# Designing a minibinder against a malic enzyme NAD-binding domain-containing protein

The target is a malic enzyme NAD-binding domain-containing protein.

Target sequence: MAPSFGAINLEDIAAPKCFEIEERLKTECDIPVFHDDQHGTAVVTLAGLINAAKVVGKQLSSCKVVLIGAGAAGTAIAKLLRQYGIGTLYAVDSRGIISNDRTDLNAEKTALMDYLDTNVSGTLDDAITGADIFIGVSKPGLLTPEMIAKMNADPIVFALANPTPEIMPDLAKQAGVAVMATGRSDFPNQVNNAIAFPGIFRGALDNGIKKITDEHKLAAAIAIAGLVAEPTADEVIPAVFDERLVPTIAAVIV

Starting binder sequence: MWEYLMYAYQNHPDPYLIEAIEELIEELKEEYEETKDEEERKKAKYYIKVFEDALETLKKKYNR

Predicted complex (target, then binder):
Amino acid sequence: MAPSFGAINLEDIAAPKCFEIEERLKTECDIPVFHDDQHGTAVVTLAGLINAAKVVGKQLSSCKVVLIGAGAAGTAIAKLLRQYGIGTLYAVDSRGIISNDRTDLNAEKTALMDYLDTNVSGTLDDAITGADIFIGVSKPGLLTPEMIAKMNADPIVFALANPTPEIMPDLAKQAGVAVMATGRSDFPNQVNNAIAFPGIFRGALDNGIKKITDEHKLAAAIAIAGLVAEPTADEVIPAVFDERLVPTIAAVIV
Amino acid sequence: MWEYLMYAYQNHPDPYLIEAIEELIEELKEEYEETKDEEERKKAKYYIKVFEDALETLKKKYNR
């Protein structure tokens, strides 16, 4: 049972009933086992990266991105970043860079390769050296101050492992991270699917949209980023319950 | 939870989705009344509004 990244907040306030309702939906609506629930996290991650790049004066199309975590969340993020037009995207697992010469990849990692730059092999150290952006949807402690020191200037870190991120925000800031985000509500720049999903759901209902497309997800990310008029290192995405989110996002689900 | 609600809407917009949202609203209203934590009260209030608006739309669309 894999941990769910960025989906916890609703369950936090209605936990036992939420699980009962979820199980009833699965059973009564014949919903198969559902593992692509990370599309909201991908939308918010892209929104945050759009503004983080502005804060540090970089173009995402020229950035080198390192992604750690090859599950559903990592795949959703990689897909959306590729479709947006990120520069270079490497994914790394415990055996190193996920490259086209690997013979040990499972189905998830093989599917992930469609969205990656795969012609380079090496270690996590090779990938992180000169990287502009780190995105983690993995486990605590994987990102160290020594690794951050090898990144390009003004590094951006989205350490999205929950409940404990790949590096804690204070340590990341001390190590020189220019823009820091986590899934945690007690730190700035909370990446939480609650930023995206209520508006997407509202828009689908308003406009009779039965299928949420990649174009919808890109438009939502851009709309969310646009709500932050003057991004700063501590605000690249709106607060989770910003009342502007629902109507703004709903308007682009057409 | 959101992913299940979205996929139910996409594939099975029948009374089960409406019932699930009604139960969620009731649970959120109980939390709103019982909680002493201002942050949790704000969360509950926010989600109640989101789900009440969705429920209204779904009931009109499907005649209940």
């Amino acid at each position: 049972m894999a941990p769910s990244f960025g989906a916890i907040n609703l369950e936090d306030i209605a936990a036992p009933k939420c699980f009962e309702i979820e199980e009833r939906l699965k059973t009564e609506c014949d919903i198969p086992v559902f593992h692509d629930d990370q599309h909201g996290t991908a939308v918010v991650t892209l929104a945050g990266l759009i503004n983080a790049a502005k804060v540090v004066g970089k173009q995402l199309s020229s950035c080198k991105v390192v992604l750690i975590g090859a599950g559903a969340a990592g795949t959703a993020i990689a897909k959306l970043l590729r479709q947006y037009g990120i520069g270079t995207l490497y994914a790394v697992d415990s055996r190193g860079i996920i490259s086209n010469d690997r013979t040990d990849l499972n189905a998830e990692k093989t599917a992930l390769m469609d969205y990656l730059d795969t012609n380079v092999s090496g270690t996590l150290d090779d990938a992180i050296t000169g990287a502009d952006i780190f995105i983690g949807v993995s486990k605590p402690g994987l990102l160290t101050p020594e690794m951050i020191a090898k990144m390009n200037a003004d590094p951006i870190v989205f350490a999205l492992a929950n409940p404990t991120p790949e590096i804690m925000p204070d340590l990341a800031k001390q190590a020189g991270v220019a823009v820091m985000a986590t899934g945690r509500s007690d730190f700035p720049n909370q990446v939480n699917n609650a930023i995206a999903f209520p508006g997407i759901f509202r828009g689908a209902l308003d406009n009779g949209i039965k299928k949420i497309t990649d174009e919808h997800k890109l438009a939502a990310a851009i709309a969310i980023a646009g709500l932050v008029a003057e991004p700063t290192a501590d605000e690249v995405i709106p607060a989770v319950f910003d009342e502007r989110l629902v109507p703004t996002i709903a308007a682009v689900i057409v | 939870m959101w992913e299940y609600l979205m996929y139910a809407y996409q594939n099975h917009p029948d009374p089960y989705l409406i019932e699930a949202i009604e139960e969620l609203i009731e649970e959120l209203k109980e939390e709103y009344e019982e909680t002493k934590d201002e942050e949790e009260r704000k969360k509950a209030k926010y989600y109640i509004k989101v789900f009440e608006d969705a429920l209204e739309t779904l009931k009109k669309k499907y005649n209940r």

All structures and binding outcomes here are computed predictions, and none has been measured.

## The target's Phe197–Leu205 helix and Ile13 loop

Step 1. Binder leucine 58 to phenylalanine and tyrosine 62 to glutamate: no predicted change from the current lead, the starting design. Both sit in helix 3. Phe58 rests on target Leu205 as leucine does, while Glu62 gives up only a glancing contact with target Lys210. The ring finds no new partner, and neither replacement is kept.

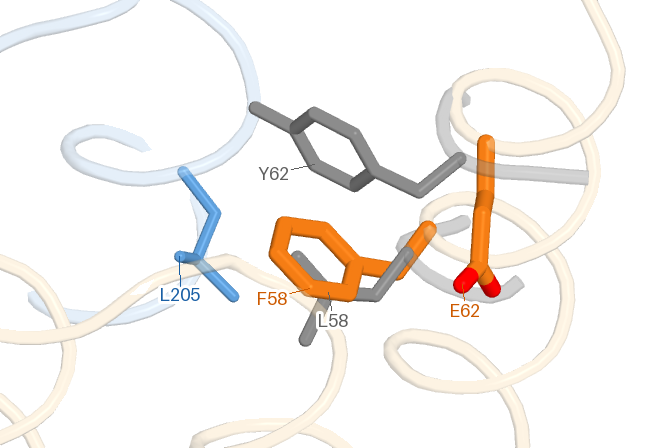
Leucine 58 to phenylalanine and tyrosine 62 to glutamate, with target Leu205; old side chains are gray, new ones orange and target residues blue. Each close-up shows one of several predicted models, with close polar atoms joined by dashes; the text follows the consensus of the predictions, so the two can differ.

Step 2. Predicted binding after tryptophan 2 to phenylalanine is about the same. At the start of helix 1, either ring lies against target Phe197, Pro198 and Phe201, although the binder shifts. A smaller aromatic side chain appears sufficient for this nonpolar patch. The lead keeps Trp2.

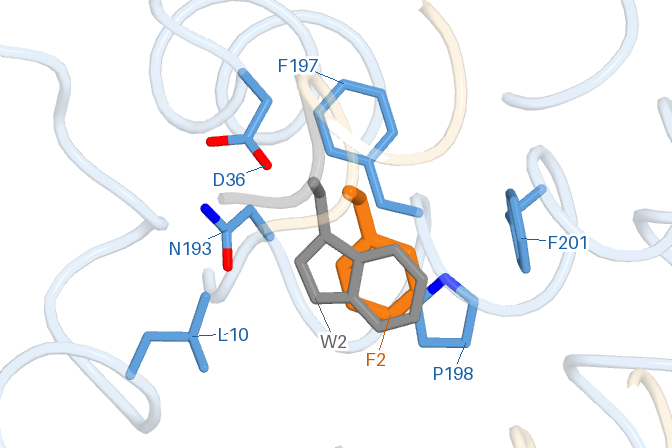
Tryptophan 2 to phenylalanine, with target Phe197, Pro198 and Phe201.

Step 3. With glutamate 31 to arginine, the modelled interaction is essentially undisturbed. In helix 2, Glu31 only grazes target Ile13, whereas arginine lies against it and hydrogen bonds to the backbone of target Ile13 and Ala15. Binder Tyr9 and Ala54 meanwhile lose target Phe201, which may offset the gain. Glu31 stays.

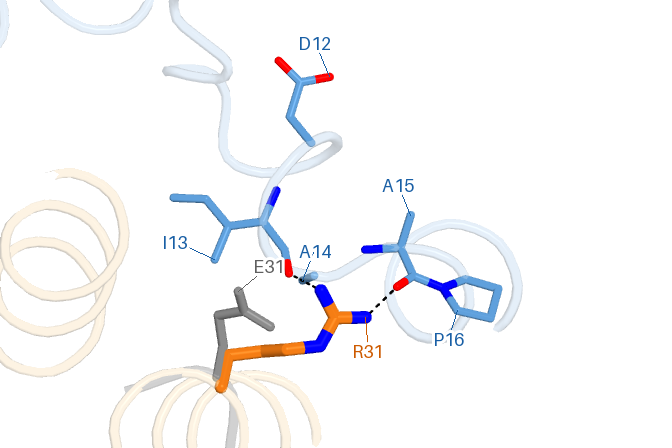
Glutamate 31 to arginine, with the target loop from Asp12 to Pro16.

## Binder Tyr9 and other tyrosines at the interface

Step 4. Tyrosine 9 to arginine and aspartate 14 to asparagine: a predicted regression from the current lead. In helix 1, Tyr9 covers target Phe201, Ala204, Leu205 and Lys210, while Asp14 in the following loop just brushes target Cys29. The variant cannot be placed reliably and is dropped. A charge may suit the largely nonpolar site of Tyr9 poorly, but the two effects cannot be separated.

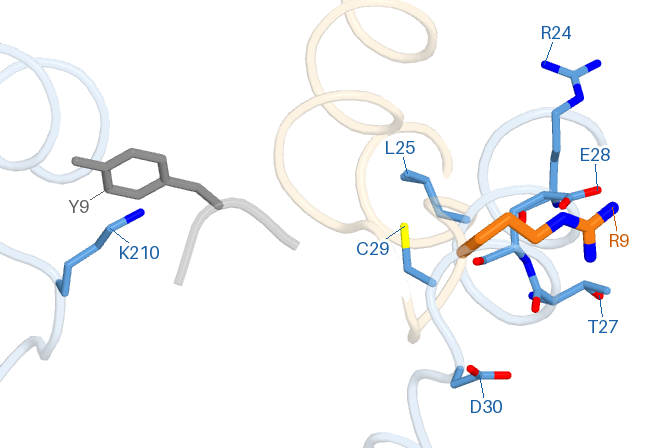
Tyrosine 9 to arginine, overlaid on the earlier pose, with target Arg24, Leu25, Glu28, Cys29 and Lys210.

Step 5. Predicted binding after tyrosine 9 to phenylalanine and tyrosine 46 to histidine is far weaker. Phe9 lacks the hydroxyl that can bond to the backbone of target Ala204. His46, in helix 3, offers a smaller, more polar ring where tyrosine meets target Phe241. Either loss could matter, and no dependable bound structure emerges to distinguish them. Both tyrosines stay.

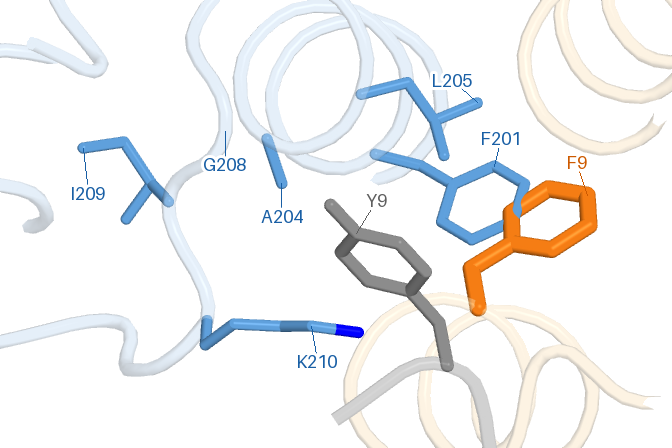
Tyrosine 9 to phenylalanine, overlaid on the earlier pose, with target Phe201, Ala204, Leu205 and Lys210.

Step 6. With tyrosine 9 to isoleucine and threonine 57 to tryptophan, the computed interaction is about as strong as before. In a shifted pose, Ile9 retains target Phe201, Ala204 and Leu205 without the hydrogen bond to Ala204. Trp57 in helix 3 trades a hydrogen bond to target Arg202 for contact with Asp206. The Tyr9 hydroxyl thus seems dispensable, at least in this pairing. The lead is unchanged.

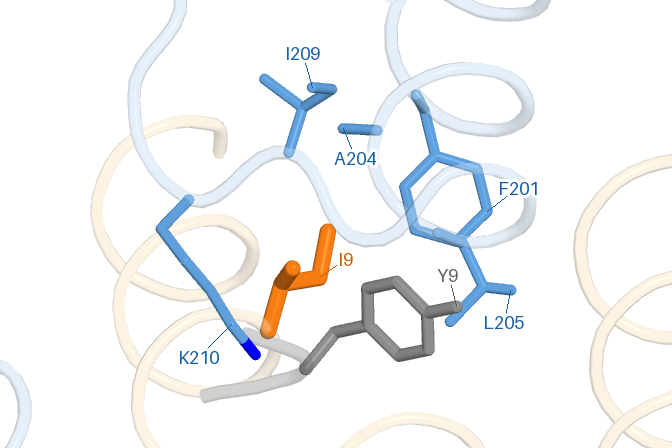
Tyrosine 9 to isoleucine, with the old binder overlaid on the new pose beside target Phe201, Ala204 and Leu205.

Step 7. Tyrosine 16 to phenylalanine and tyrosine 46 to isoleucine: a computed regression from the current lead. Tyr16 in helix 2 lies against target Glu28 and Cys29, and binder Tyr46 against target Phe241. The variant's placement is uncertain, so the cost could come from the missing hydroxyl at 16, the missing ring at 46, or both. The pair is discarded.

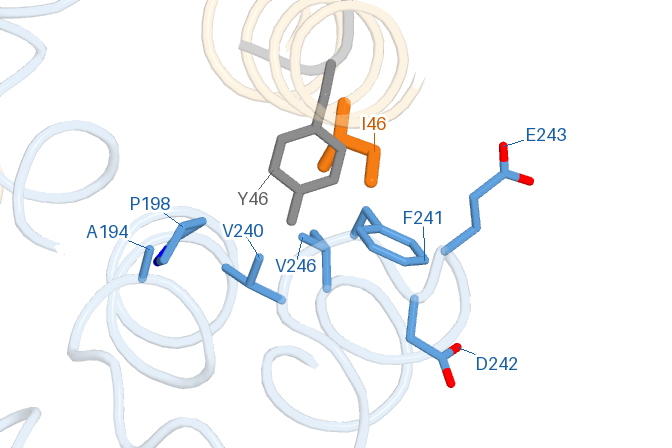
Tyrosine 46 to isoleucine, with target Ala194, Pro198 and Phe241.

## Helix 1 along the target's Phe34–Gln38 stretch

Step 8. Binding after glutamate 3 to lysine and leucine 24 to isoleucine is predicted to be weaker. Binder Glu3 sits near the like charge of target Asp37, yet lysine forms no salt bridge there. It moves to target Phe34, giving up Phe197 and a hydrogen bond to Asn193. In helix 2, residue 24 switches from target Ile21 to Leu10 as the binder shifts. The rearrangement may outweigh any relief of repulsion, and neither replacement is kept.

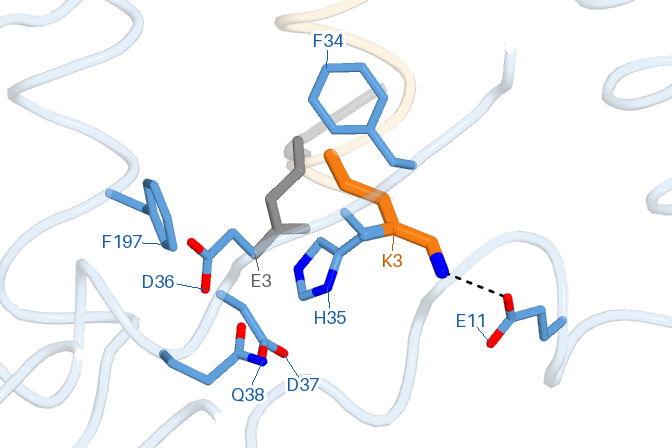
Glutamate 3 to lysine, with target Phe34, Asp36, Asp37 and Phe197.

Step 9. With glutamate 3 to leucine and alanine 8 to leucine, the predicted interaction holds about level. Leu3 settles against target Glu22, Val33 and Asp36. Ala8 skims target Leu25, Cys29 and Ile31, but Leu8 finds no lasting partner in the shifted pose. Removing the acid at position 3 again brings no net gain in a pair, and the lead stands.

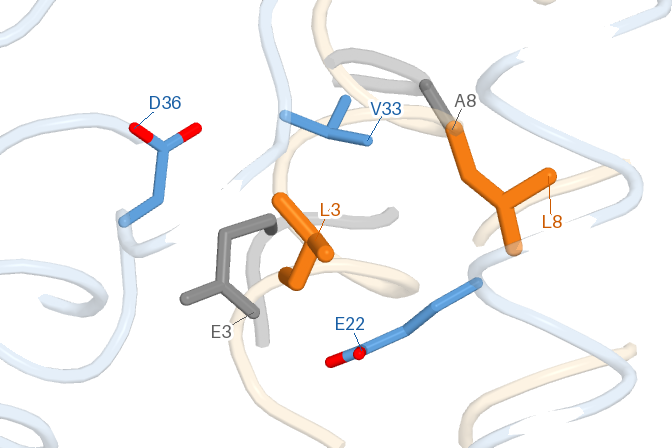
Glutamate 3 to leucine and alanine 8 to leucine, with the old binder overlaid on the new pose beside target Glu22, Val33 and Asp36.

Step 10. Methionine 6 to phenylalanine: a predicted improvement on the current lead. Met6 reaches target Ile200 and Phe201. Phenylalanine keeps both and adds target Gln38, Phe197 and Ile212, suggesting that a broad, rigid ring fills this mostly nonpolar site better than a flexible chain. The binder also shifts, taking its Glu3 off target Asp37. Phe6 is carried forward.

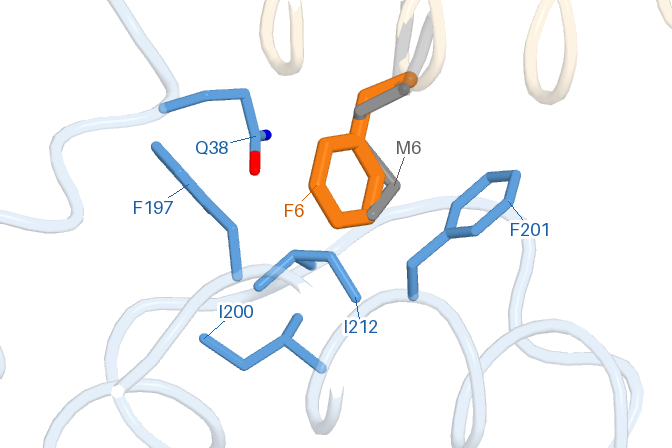
Methionine 6 to phenylalanine, with target Gln38, Phe197, Ile200, Phe201 and Ile212.

## The starts of binder helices 1 and 2

Step 11. Predicted binding after tyrosine 16 to arginine is far weaker. Tyr16 has no persistent target partner in the current lead, and the variant has no reliable placement, so the contacts do not explain the loss. Tyr16 stays.

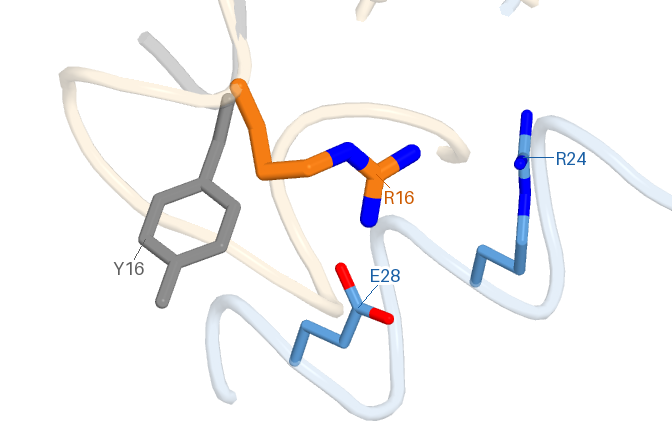
Tyrosine 16 to arginine, overlaid on the earlier pose, with target Arg24 and Glu28.

Step 12. Due to tryptophan 2 to valine and tyrosine 16 to isoleucine, the modelled interaction is severely undermined. Val2 keeps target Phe197 but loses Pro198 and Phe201, and Ile16 only grazes target Leu25 as the binder moves. Valine is probably too small to span the patch, though position 16 may share the blame. Both are discarded.

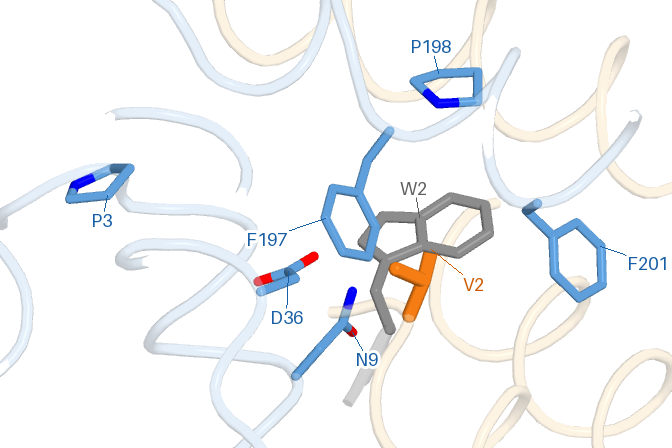
Tryptophan 2 to valine, with target Phe197, Pro198 and Phe201.

Step 13. Methionine 1 to leucine and tryptophan 2 to valine: a large predicted regression from the current lead. At the binder's N-terminus, Leu1 loses methionine's contacts with target Pro3 and Leu10, and Val2 again holds only target Phe197. The repeated loss points toward position 2 without isolating it. The lead is unchanged.

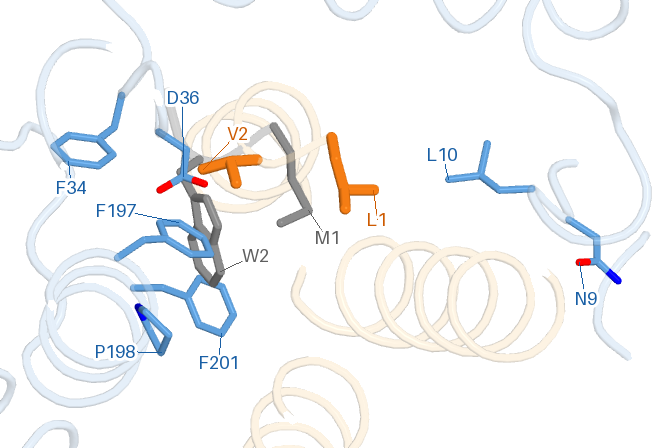
Tryptophan 2 to valine and methionine 1 to leucine, with target Leu10, Phe197, Pro198 and Phe201.

Step 14. Binding after tryptophan 2 to threonine and tyrosine 46 to phenylalanine is expected to be far weaker. A small polar residue replaces the ring facing target Phe197, Pro198 and Phe201, while the helix 3 ring beside target Phe241 loses its hydroxyl. No trustworthy pose results. This fits a need for an aromatic residue at position 2, but every variant lacking Tyr46 has also been hard to place. Neither replacement is kept.

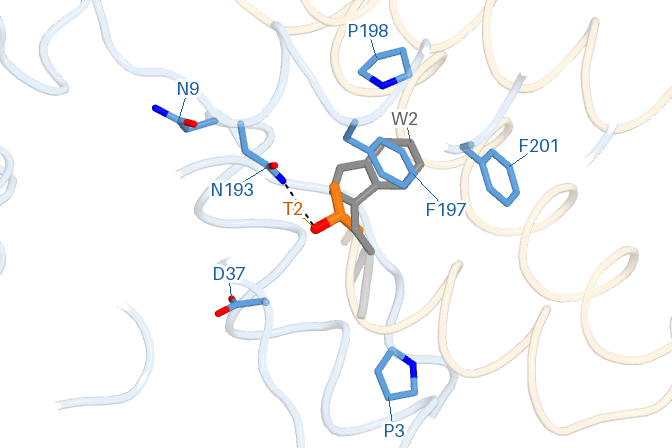
Tryptophan 2 to threonine, with target Asn193, Phe197, Pro198 and Phe201.

## Helix 1 and the surrounding target loops

Step 15. Due to glutamate 3 to glycine and glutamate 33 to lysine, the predicted interaction is reinforced. Glu3 only skims target His35, Gln38 and His39, whereas Gly3 hydrogen bonds through its backbone to target Asp36. Losing the side chain plausibly allows a closer approach, and the shifted binder also brings its Ile21 onto target Phe201. Residue 33 in helix 2 has no stable partner in either form, though its charge reversal could contribute. Both replacements enter the lead.

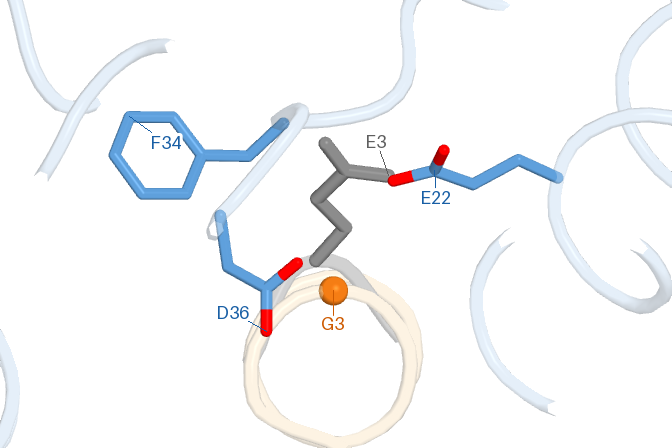
Glutamate 3 to glycine, with the old binder overlaid on the new pose beside target Glu22, Phe34 and Asp36.

Step 16. Glutamine 10 to phenylalanine and lysine 43 to alanine: a computed improvement on the current lead. Phe10 gives up a hydrogen bond to the backbone of target Lys210 but spreads across Lys210, Lys211 and Ile212, where the lysines' hydrocarbon stems may suit a ring. In helix 3, Ala43 loses a salt bridge to target Glu11, keeps Phe241 and trades Leu10 for Ile13. Nonpolar packing may outweigh the lost polar bonds, though neither replacement can be credited alone. Both are kept.

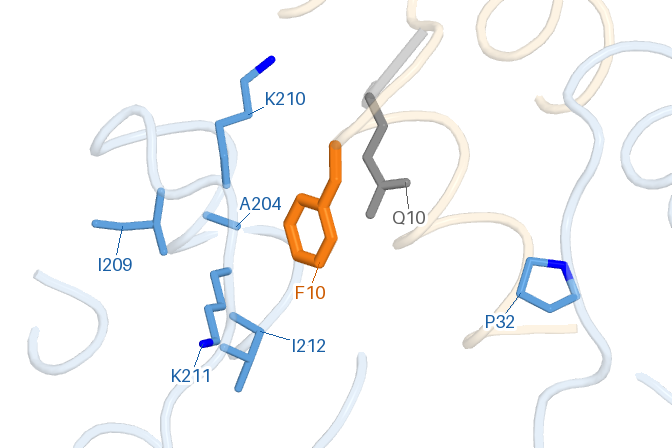
Glutamine 10 to phenylalanine, with target Lys210, Lys211 and Ile212.

Step 17. Predicted binding after glycine 3 to lysine is far weaker. The backbone hydrogen bond to target Asp36 disappears, and lysine hardly reaches that residue as the binder shifts. This single replacement suggests that close fit matters more here than an opposite charge, consistent with step 8. Gly3 stays.

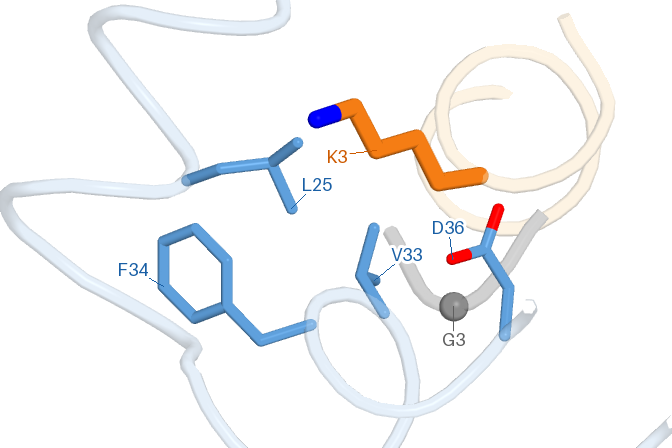
Glycine 3 to lysine, with target Val33, Phe34 and Asp36.

Step 18. Due to alanine 8 to leucine and glutamate 40 to lysine, the modelled interaction is reinforced. Leu8 sits against target Leu25, which alanine only brushes. In helix 3, residue 40 leaves target Ile13 for a faint contact with Ile8. Binder Tyr16 also gains target Leu25 and a hydrogen bond to Glu28. Fuller coverage of Leu25 may help, but Leu8 comes with no gain in step 9, so any benefit may depend on the pose or on Lys40. Both are carried forward.

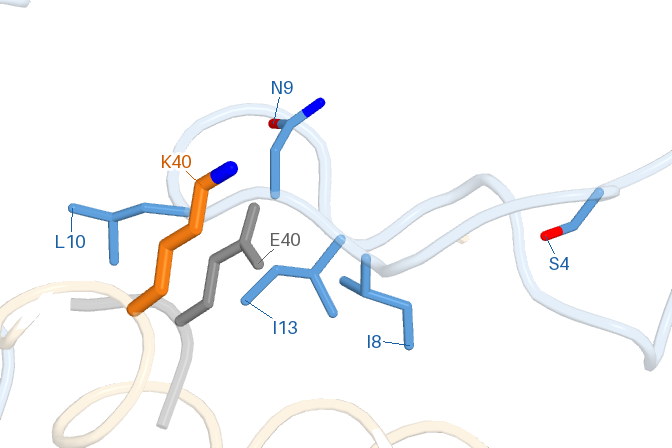
Glutamate 40 to lysine, with target Ile8, Leu10 and Ile13.

## The whole interface

The design from step 18 is the best overall and is predicted to bind far better than the start. It carries Gly3, Phe6, Leu8, Phe10, Lys33, Lys40 and Ala43.

Final binder sequence: MWGYLFYLYFNHPDPYLIEAIEELIEELKEEYKETKDEEKRKAAKYYIKVFEDALETLKKKYNR

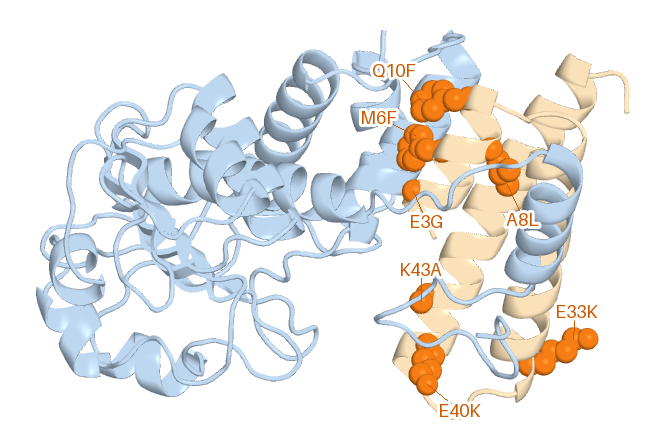
The final complex, with the target pale blue, the binder pale orange and side chains that differ from the start as orange spheres.

The predictions favor an aromatic face on binder helix 1. Trp2 covers target Phe197, Pro198 and Phe201, where phenylalanine does about as well. Phe6, the only gain shown by a single replacement, spans target Phe197, Ile200, Phe201 and Ile212. Tyr9 meets target Ala204 and Leu205, and Phe10 lies along the target's Lys210–Ile212 loop. Glycine is favored at position 3, with its backbone bonded to target Asp36.

Around this core, binder Leu8 and Tyr16 cover target Leu25, while binder Ala43, Tyr46 and Tyr47 gather on target Phe241. Polar links join binder Tyr16 to target Glu28, binder Glu19 to target Arg24, and binder Thr57 to target Arg202.

The predictions most clearly disfavor lysine at binder position 3 and arginine at 16. Paired replacements also argue, less firmly, against small residues at 2, arginine at 9 and giving up Tyr46. Overall, they favor well-fitted nonpolar contact and close backbone approach over added charged side chains at the interface.